Student: The target is a bacterial ATP synthase epsilon chain: MVTQFNFELVSPEEKLISESAFQVTIPGQEGDVGVRAGHMSLVISMRPGVVTIQREENSVAEKIFIAGGFADIGQDHVTVLAEEAIPVANLSREKLEAELRDLEDDIKMADNDADIARIQNKKALVGVMLLSLAA

The starting binder is a nanobody: QVQLVESGGGLVQPGGRLRLSCAASGFSFPFYDMQWYRQSPGTERELVAAIRSITGAADYGDSVKGRFTISRDNAKTTVYLEMNSLKPEDTATYYCSAKNFFNTYWGRGTQVTVSS

A model of the two together, with the target as the first chain:
């Protein structure tokens, strides 16, 4: 009976995690996807959110915030291709709140719609990061 | 591979001018906030100047306001620091930095020495 699968978390520049896992949860665009060994093959796009990694059946899950990307899910592996990733433990509420204030100032200074949209997208991302700390 | 390469440092007399450059590669430069930091031996790194990615808004440390100007050229993926009215206390290694919430990248630094 196989309860472990290979888990990889990769950014464009490096492989961040390569370990055995019991269960992971992926923030799919259509909703969270829980994965255990033997899961059917699936490729999903991810929304900004938290990947959780439970390494053993009774272990505490590690939380990694990702900005988006794709997950390749198979029977004996999961590979998360993250656009950006940071452990939730490394996030600072104080720094995120300060950045949110700076982004509000940036909106006031922006002089075209494309830049406003980019700043609003950054604000939305910071908001999701702050919510991941409240959980 | 991410690289930040500073240049333009050197020896200059008090009241002099220098222009530092930081050539960037290996990341999406237009989407990173850029900074210049400096450090003298036995001290912590201090922020000299910062420039926001989207708006280009600049901010400066109190000791350099009115003397230094930060700018960026997204087409050349380069950030600049124009240093005027240089003082001996500006002597330090100057570091270029690129920052977003996920990553902070640093250059190797360039030495600026202000001495009569």

Where do they meet?

Tutor: The structures and outcomes here all come from computation, not experiment. Numbering runs sequentially along each chain. The target offers a mostly helical site, with acidic Glu99, Asp102 and Asp106, basic Arg118 and Lys122, and a hydrophobic patch where Leu96, Leu125 and Met129 meet the strand residues Phe65 and Ile86. The binder's CDR2 loop lies against the helices, while CDR3 sets Phe101 and Phe102 on that patch.

Student: Would F101V strengthen the binder's grip on the target?

Tutor: Yes, it is predicted to strengthen binding. Binder Phe101 rests against target Lys95, Leu96, Glu99 and Met129, and valine keeps all but Lys95. A compact hydrophobic side chain may fit more comfortably than the ring. This mutant becomes the parent sequence, the best so far, on which further mutations are made and judged.

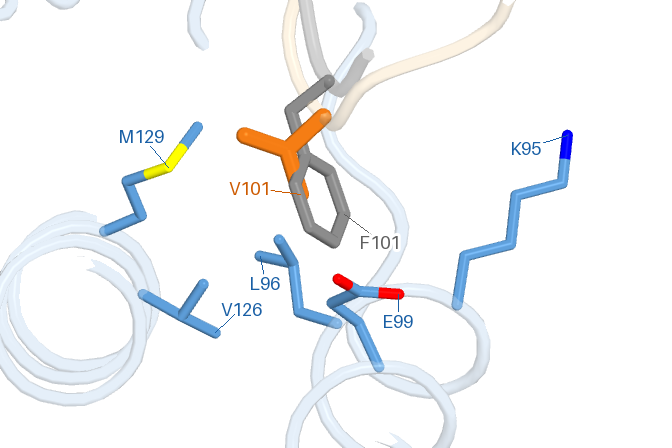
F101V near target Leu96, Glu99 and Met129, with the old side chain gray, the new one orange and target residues blue. In every panel, a dashed line is a polar contact in that particular model; the text goes by what most predictions agree on, which may be fewer bonds.

Student: Does the I54N mutant retain less affinity than the parent sequence?

Tutor: Yes, it is predicted to retain far less. In CDR2, Ile54 sits against target Asp115, Arg118 and Ile119. Asparagine still touches Ile119 and forms hydrogen bonds to target Asp106, Arg118 and Lys122. These apparently do not repay the cost of losing hydrophobic surface and taking an amide out of water.

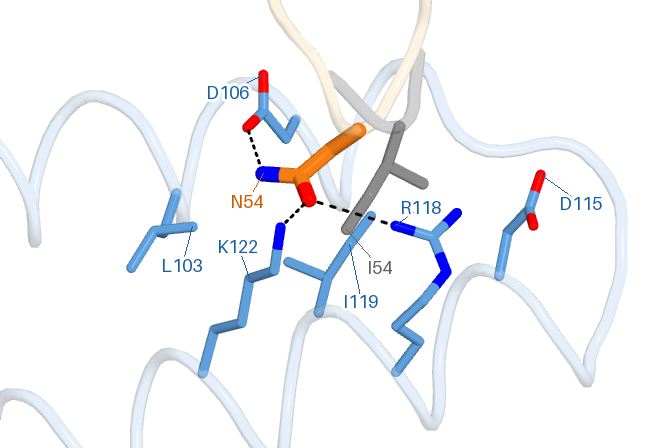
I54N among target Asp106, Arg118, Ile119 and Lys122.

Student: True or false: R52A, V101G and F102S together make a weaker binder.

Tutor: True, it is modelled as much weaker. In the parent sequence, Arg52 forms salt bridges with target Glu99, Asp102 and Asp106, while binder Val101 and Phe102 cover the hydrophobic patch. The mutant cannot be placed reliably on the target. Charge and hydrophobic bulk disappear together, so their effects cannot be separated.

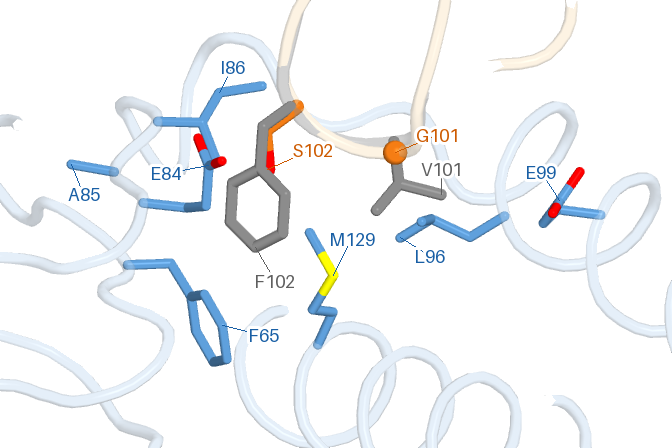
F102S and V101G laid onto the parent's pose, near target Phe65, Ile86, Leu96 and Met129.

Student: Could you say whether F102T is favourable for binding?

Tutor: It is predicted to be very unfavourable. The binder's Phe102 ring nestles among target Phe65, Ala67, Glu84, Ala85, Ile86, Leu125 and Met129, whereas threonine reaches only Ile86 and Asn90. Binder Asn103 also loses its hydrogen bond to target Glu84, though binder Tyr32 gains one to target Glu13. Threonine is probably too small and polar to fill the ring's place.

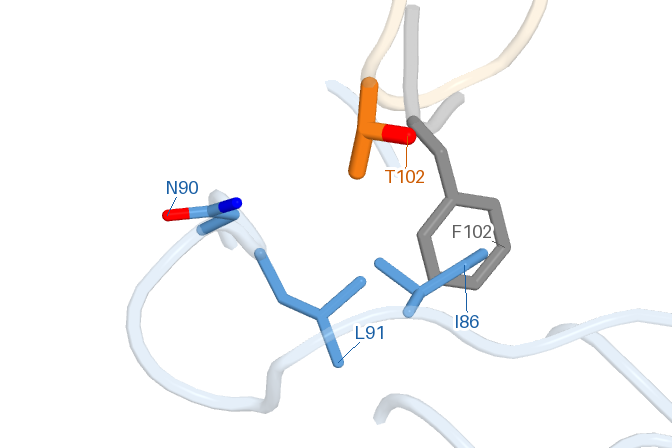
F102T near target Ile86, Asn90 and Leu91, with the old binder laid onto the new pose.

Student: Is N100G likely to harm binding?

Tutor: Yes, the expected harm is large. Binder Asn100 only grazes target Glu84, and glycine makes no lasting contact. However, neighbouring Val101 shifts away from target Leu96 toward Lys122 and Val126. Asn100 may help hold CDR3 in a shape that flexible glycine cannot maintain.

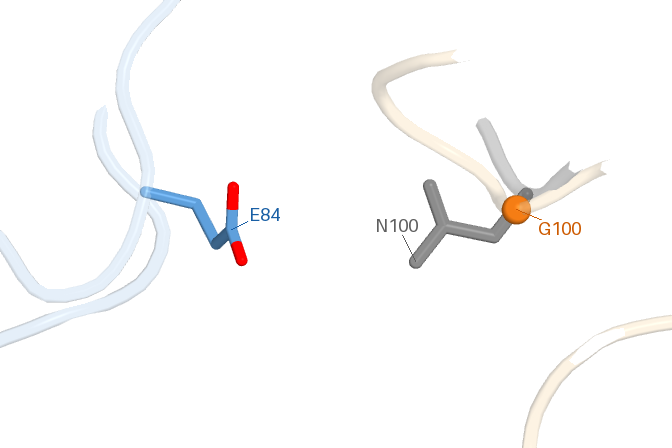
N100G beside target Glu84.

Student: Would T55N tighten the grip?

Tutor: No, the predicted grip weakens sharply. Thr55 in CDR2 leans on target Asp106, and with asparagine no dependable binding arrangement emerges. Threonine's branched shape may suit this spot, but that modest contact does not explain so large a loss.

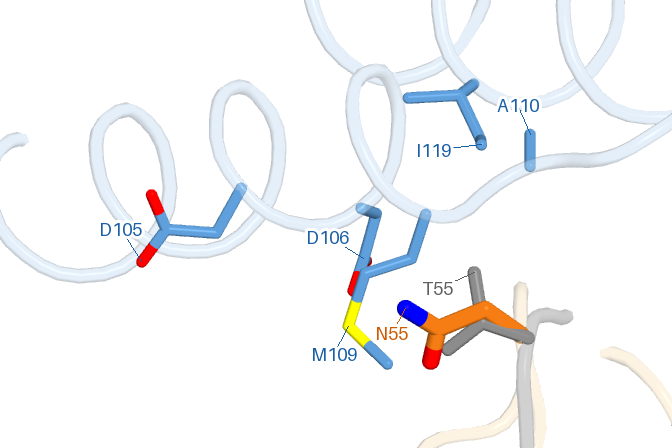
T55N laid onto the parent's pose, near target Asp106, Met109 and Ala110.

Student: Does the mutant with R52Y, V101I and N103K retain less affinity?

Tutor: Yes, its computed affinity is far lower, and its placement is uncertain. Tyrosine cannot reproduce binder Arg52's salt bridges, isoleucine adds bulk where Val101 meets target Leu96 and Met129, and lysine replaces the asparagine that hydrogen-bonds to target Glu84. Any of these could contribute.

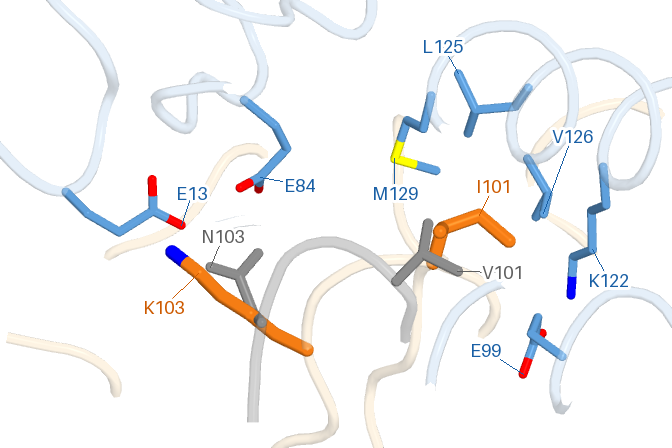
V101I and N103K with target Glu84, Glu99, Leu125 and Met129.

Student: True or false: combining F31N, T55D and N100P weakens binding.

Tutor: True, predicted binding falls steeply, leaving no trustworthy pose. Aspartate at binder position 55 would bring a negative charge beside target Asp106. Binder Phe31 only brushes target Arg118 and Lys122, and binder Asn100 only brushes target Glu84, but replacing them might reshape their loops, especially with proline. The cause is not isolated.

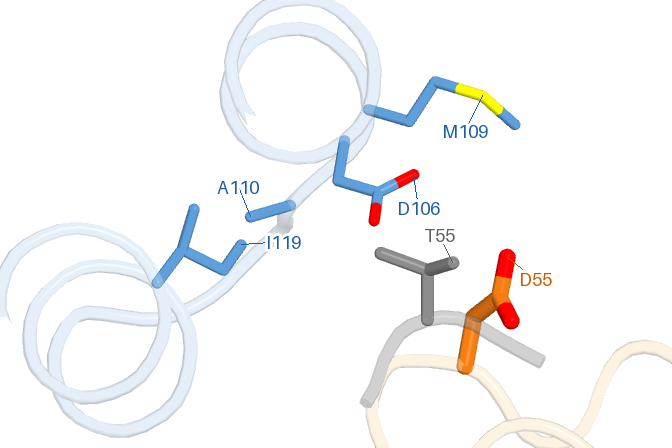
T55D near target Asp106, Met109 and Ile119.

Student: Is V101G on its own a favourable change?

Tutor: No, it is computed to be strongly unfavourable. Glycine removes the side chain that meets target Leu96, Glu99 and Met129, and the binder has no clear position. Shrinking this residue seems to help only up to a point: glycine probably leaves a gap and loosens the loop.

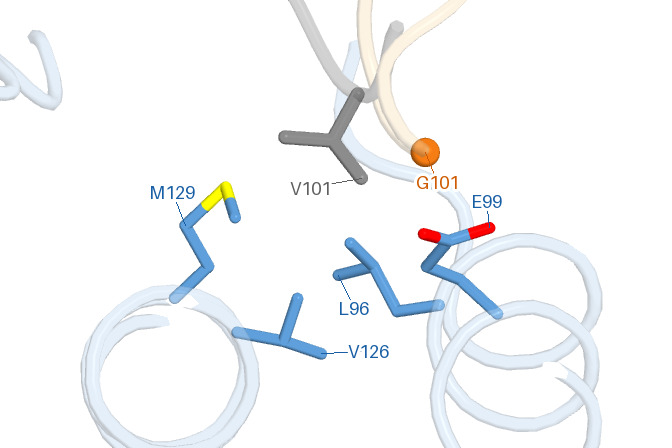
V101G beside target Leu96, Glu99, Val126 and Met129.

Student: Are P30N, V101G and F102K together likely to be harmful?

Tutor: Yes, very harmful in the prediction, which gives no reliable complex. Binder Pro30 has no steady contact to lose, while lysine would put a charge where the binder's ring meets target Phe65 and Ile86. V101G already does great damage alone, so the other mutations' shares are unknown.

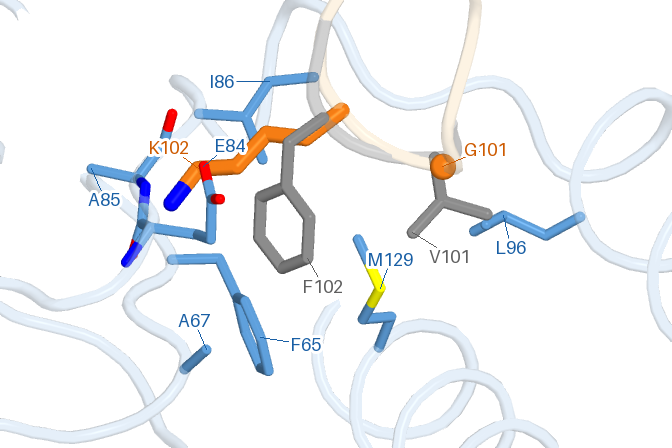
F102K and V101G laid onto the parent's pose, near target Phe65, Ile86 and Met129.

Student: Would S53A, V101F and F102Q strengthen the grip?

Tutor: No, the modelled grip is much weaker, with no settled pose. Alanine removes the hydroxyl of binder Ser53, which hydrogen-bonds to target Lys122. Position 101 returns to the less favoured phenylalanine, and glutamine offers the hydrophobic patch an amide in place of a ring. That last change is a plausible cause, though not an isolated one.

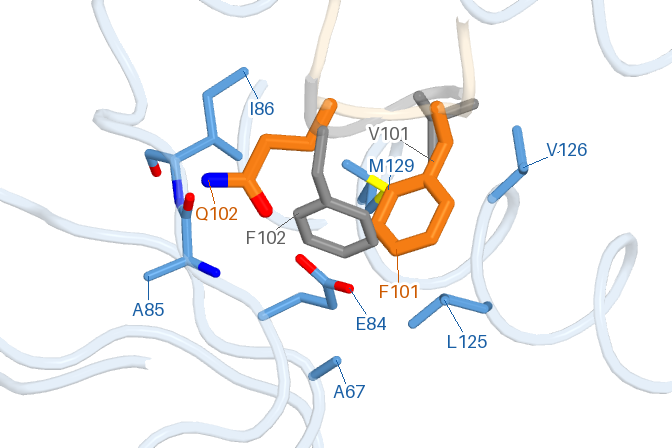
F102Q and V101F laid onto the parent's pose, near target Ile86, Leu125 and Met129.

Student: Does the mutant with I54Q, F102R and Y105W hold less affinity than the parent sequence?

Tutor: Yes, far less is predicted, and its contacts cannot be assigned with confidence. Binder Ile54, by target Ile119, and binder Phe102, in the hydrophobic patch, both give way to side chains that prefer water. Binder Tyr105 hardly reaches target Glu13, and tryptophan's own effect is hidden among the others.

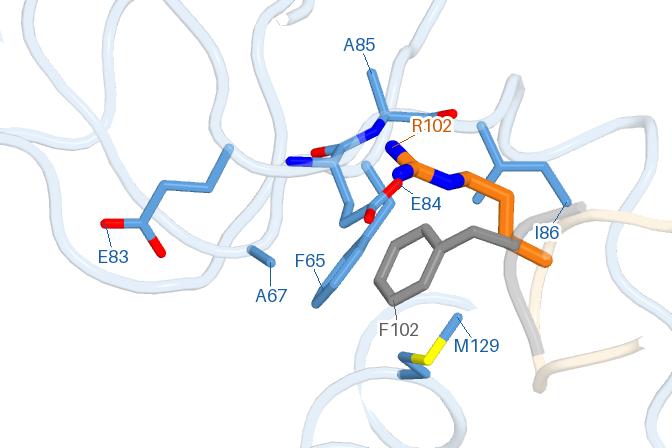
F102R laid onto the parent's pose, near target Phe65, Glu84, Ile86 and Met129.

Student: True or false: P30D, Y32D and S53V make a weaker binder.

Tutor: False, it is predicted to become stronger. In CDR1, Tyr32 only skims target Glu84, whereas Asp32 forms a salt bridge with target Lys122, despite lying against the like-charged Glu99. Binder Asp30 lightly touches that lysine too, while Val53 gives up serine's hydrogen bond to it.

Elsewhere, binder Phe29 gains contact with target Ala67 and Glu84, binder Ile54 reaches target Lys122, and binder Phe102 loses target Ala85. The new charge pair and packing may outweigh the losses, but no single mutation can take the credit. All three join Val101 in the new parent sequence.

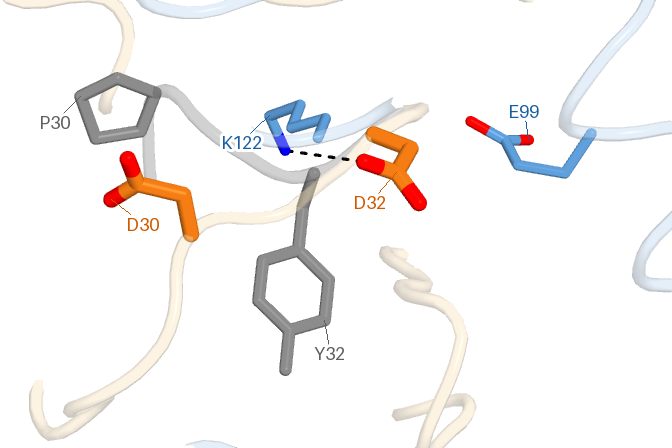
Y32D and P30D near target Glu99 and Lys122, with the old binder laid onto the new pose.

Student: Could you say whether R52S, N103S and Y105F are favourable together?

Tutor: They are predicted to be highly unfavourable, and no convincing pose remains. Binder Asn103 and Tyr105 now make only glancing contact with target Glu84, while binder Arg52 pairs with target Glu99 and Asp106. Serine has neither the reach nor the charge for that, making R52S the likeliest cause, although it is not tested alone.

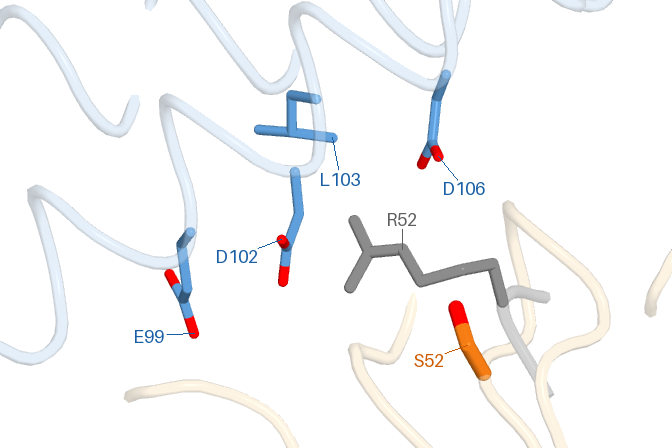
R52S facing target Glu99, Asp102 and Asp106.

Student: Is I54K likely to hurt binding?

Tutor: Yes, it is expected to hurt badly. Binder Ile54 fits against target Asp115, Arg118, Ile119 and Lys122, and the lysine mutant cannot be positioned reliably. Repulsion from the basic residues may contribute. Since neutral asparagine also fares poorly, the broader need seems to be a nonpolar side chain.

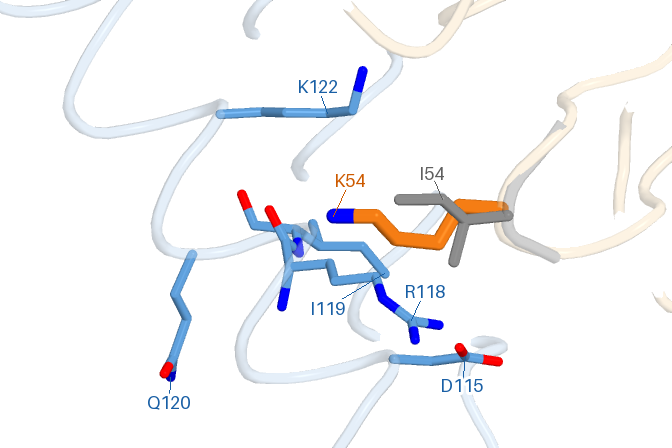
I54K laid onto the parent's pose, near target Asp115, Arg118, Ile119 and Lys122.

Student: Would A58P, V101G and F102D strengthen the binder's hold?

Tutor: No, the predicted hold is far weaker, and where the mutant sits is unclear. Binder Ala58 makes no lasting contact, though proline might distort CDR2. Aspartate would offer the target's hydrophobic patch a charge in place of a ring, but V101G alone could account for the loss.

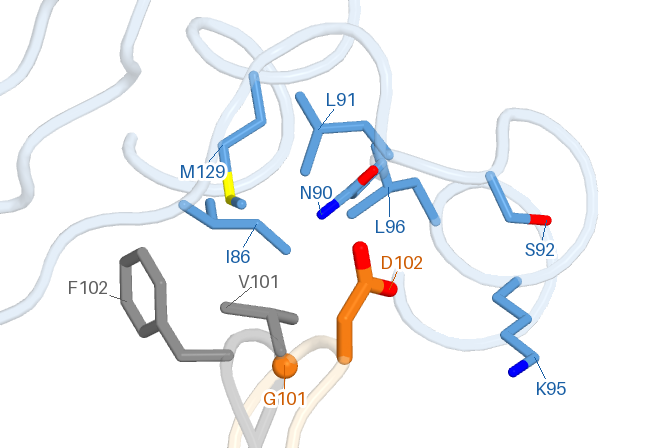
F102D and V101G laid onto the parent's pose, near target Ile86, Leu96 and Met129.

Student: Does the D32W mutant retain less affinity than the parent sequence?

Tutor: Yes, it is computed to retain far less. Binder Asp32's salt bridge to target Lys122 disappears, and tryptophan finds no stable contact. Binder Phe29 also leaves target Ala67 and Glu84, and binder Ile54 leaves target Lys122. This suggests that the aspartate both pairs with the lysine and helps seat the surrounding loops.

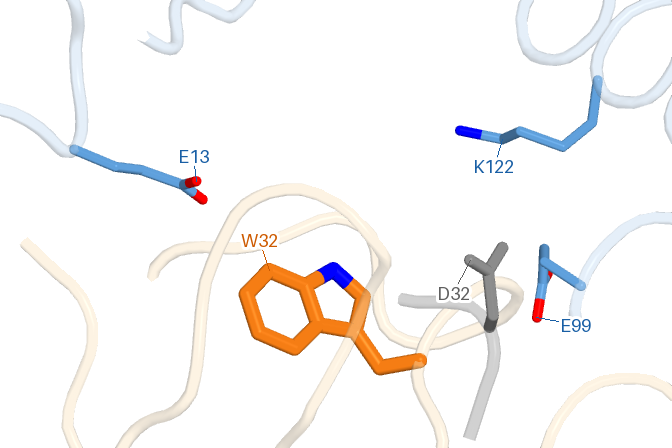
D32W with target Glu13, Glu99 and Lys122.

Student: True or false: F31E makes a weaker binder.

Tutor: True, it is modelled as weaker. The backbone of binder Phe31 hydrogen-bonds to target Lys122, whereas glutamate only skims Arg118 and Lys122. Binder Asp30 gains a backbone hydrogen bond to target Arg118, and binder Asp32's charge moves away from target Glu99, but binder Phe29 loses target Ala67 and Glu84. The ring may help position CDR1.

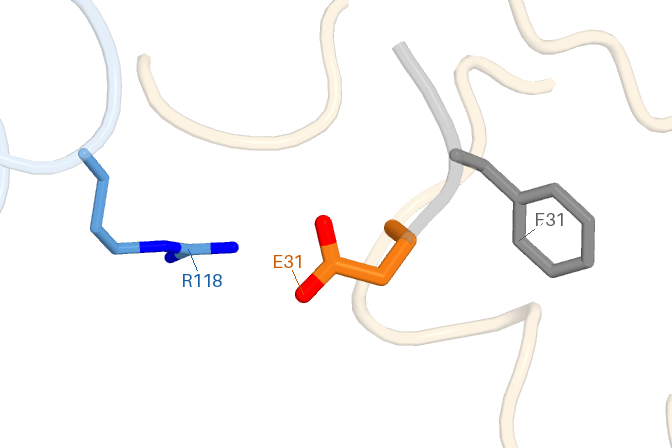
F31E beside target Arg118.

Student: Which design comes out best overall?

Tutor: The one carrying P30D, Y32D, S53V and F101V, which is predicted to bind far better than the start and has a confidently modelled interface: QVQLVESGGGLVQPGGRLRLSCAASGFSFDFDDMQWYRQSPGTERELVAAIRVITGAADYGDSVKGRFTISRDNAKTTVYLEMNSLKPEDTATYYCSAKNVFNTYWGRGTQVTVSS

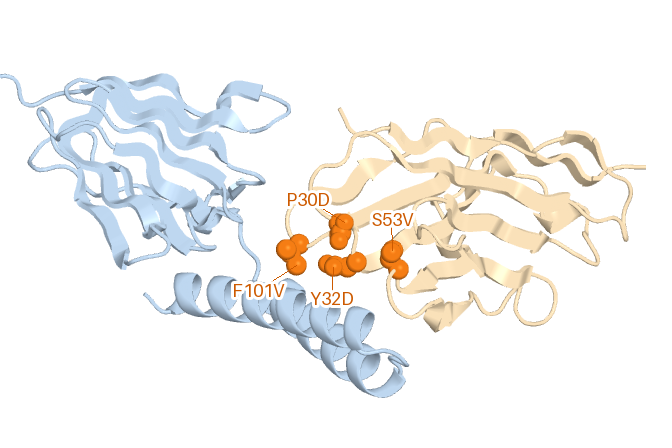
The final complex, with the target pale blue, the binder pale orange and the side chains that differ from the start as orange spheres.

Student: So what does this target want from a binder?

Tutor: The predictions favour two hydrophobic anchors in CDR3: an aromatic Phe102 against target Phe65, Ile86 and Leu125, and a compact Val101 against target Leu96 and Met129. In CDR2 they favour nonpolar Ile54 by target Ile119, small branched Thr55 by target Asp106, and probably positive Arg52 facing target Glu99 and Asp106, though that arginine never changes alone. In CDR1 they favour acidic Asp32 paired with target Lys122.

They argue against polar or charged residues at binder positions 54 and 102, glycine at 100 or 101, asparagine at 55, tryptophan at 32 and glutamate at 31. Even a residue with little direct contact, such as binder Asn100, appears worth keeping, perhaps because it holds the anchors in place.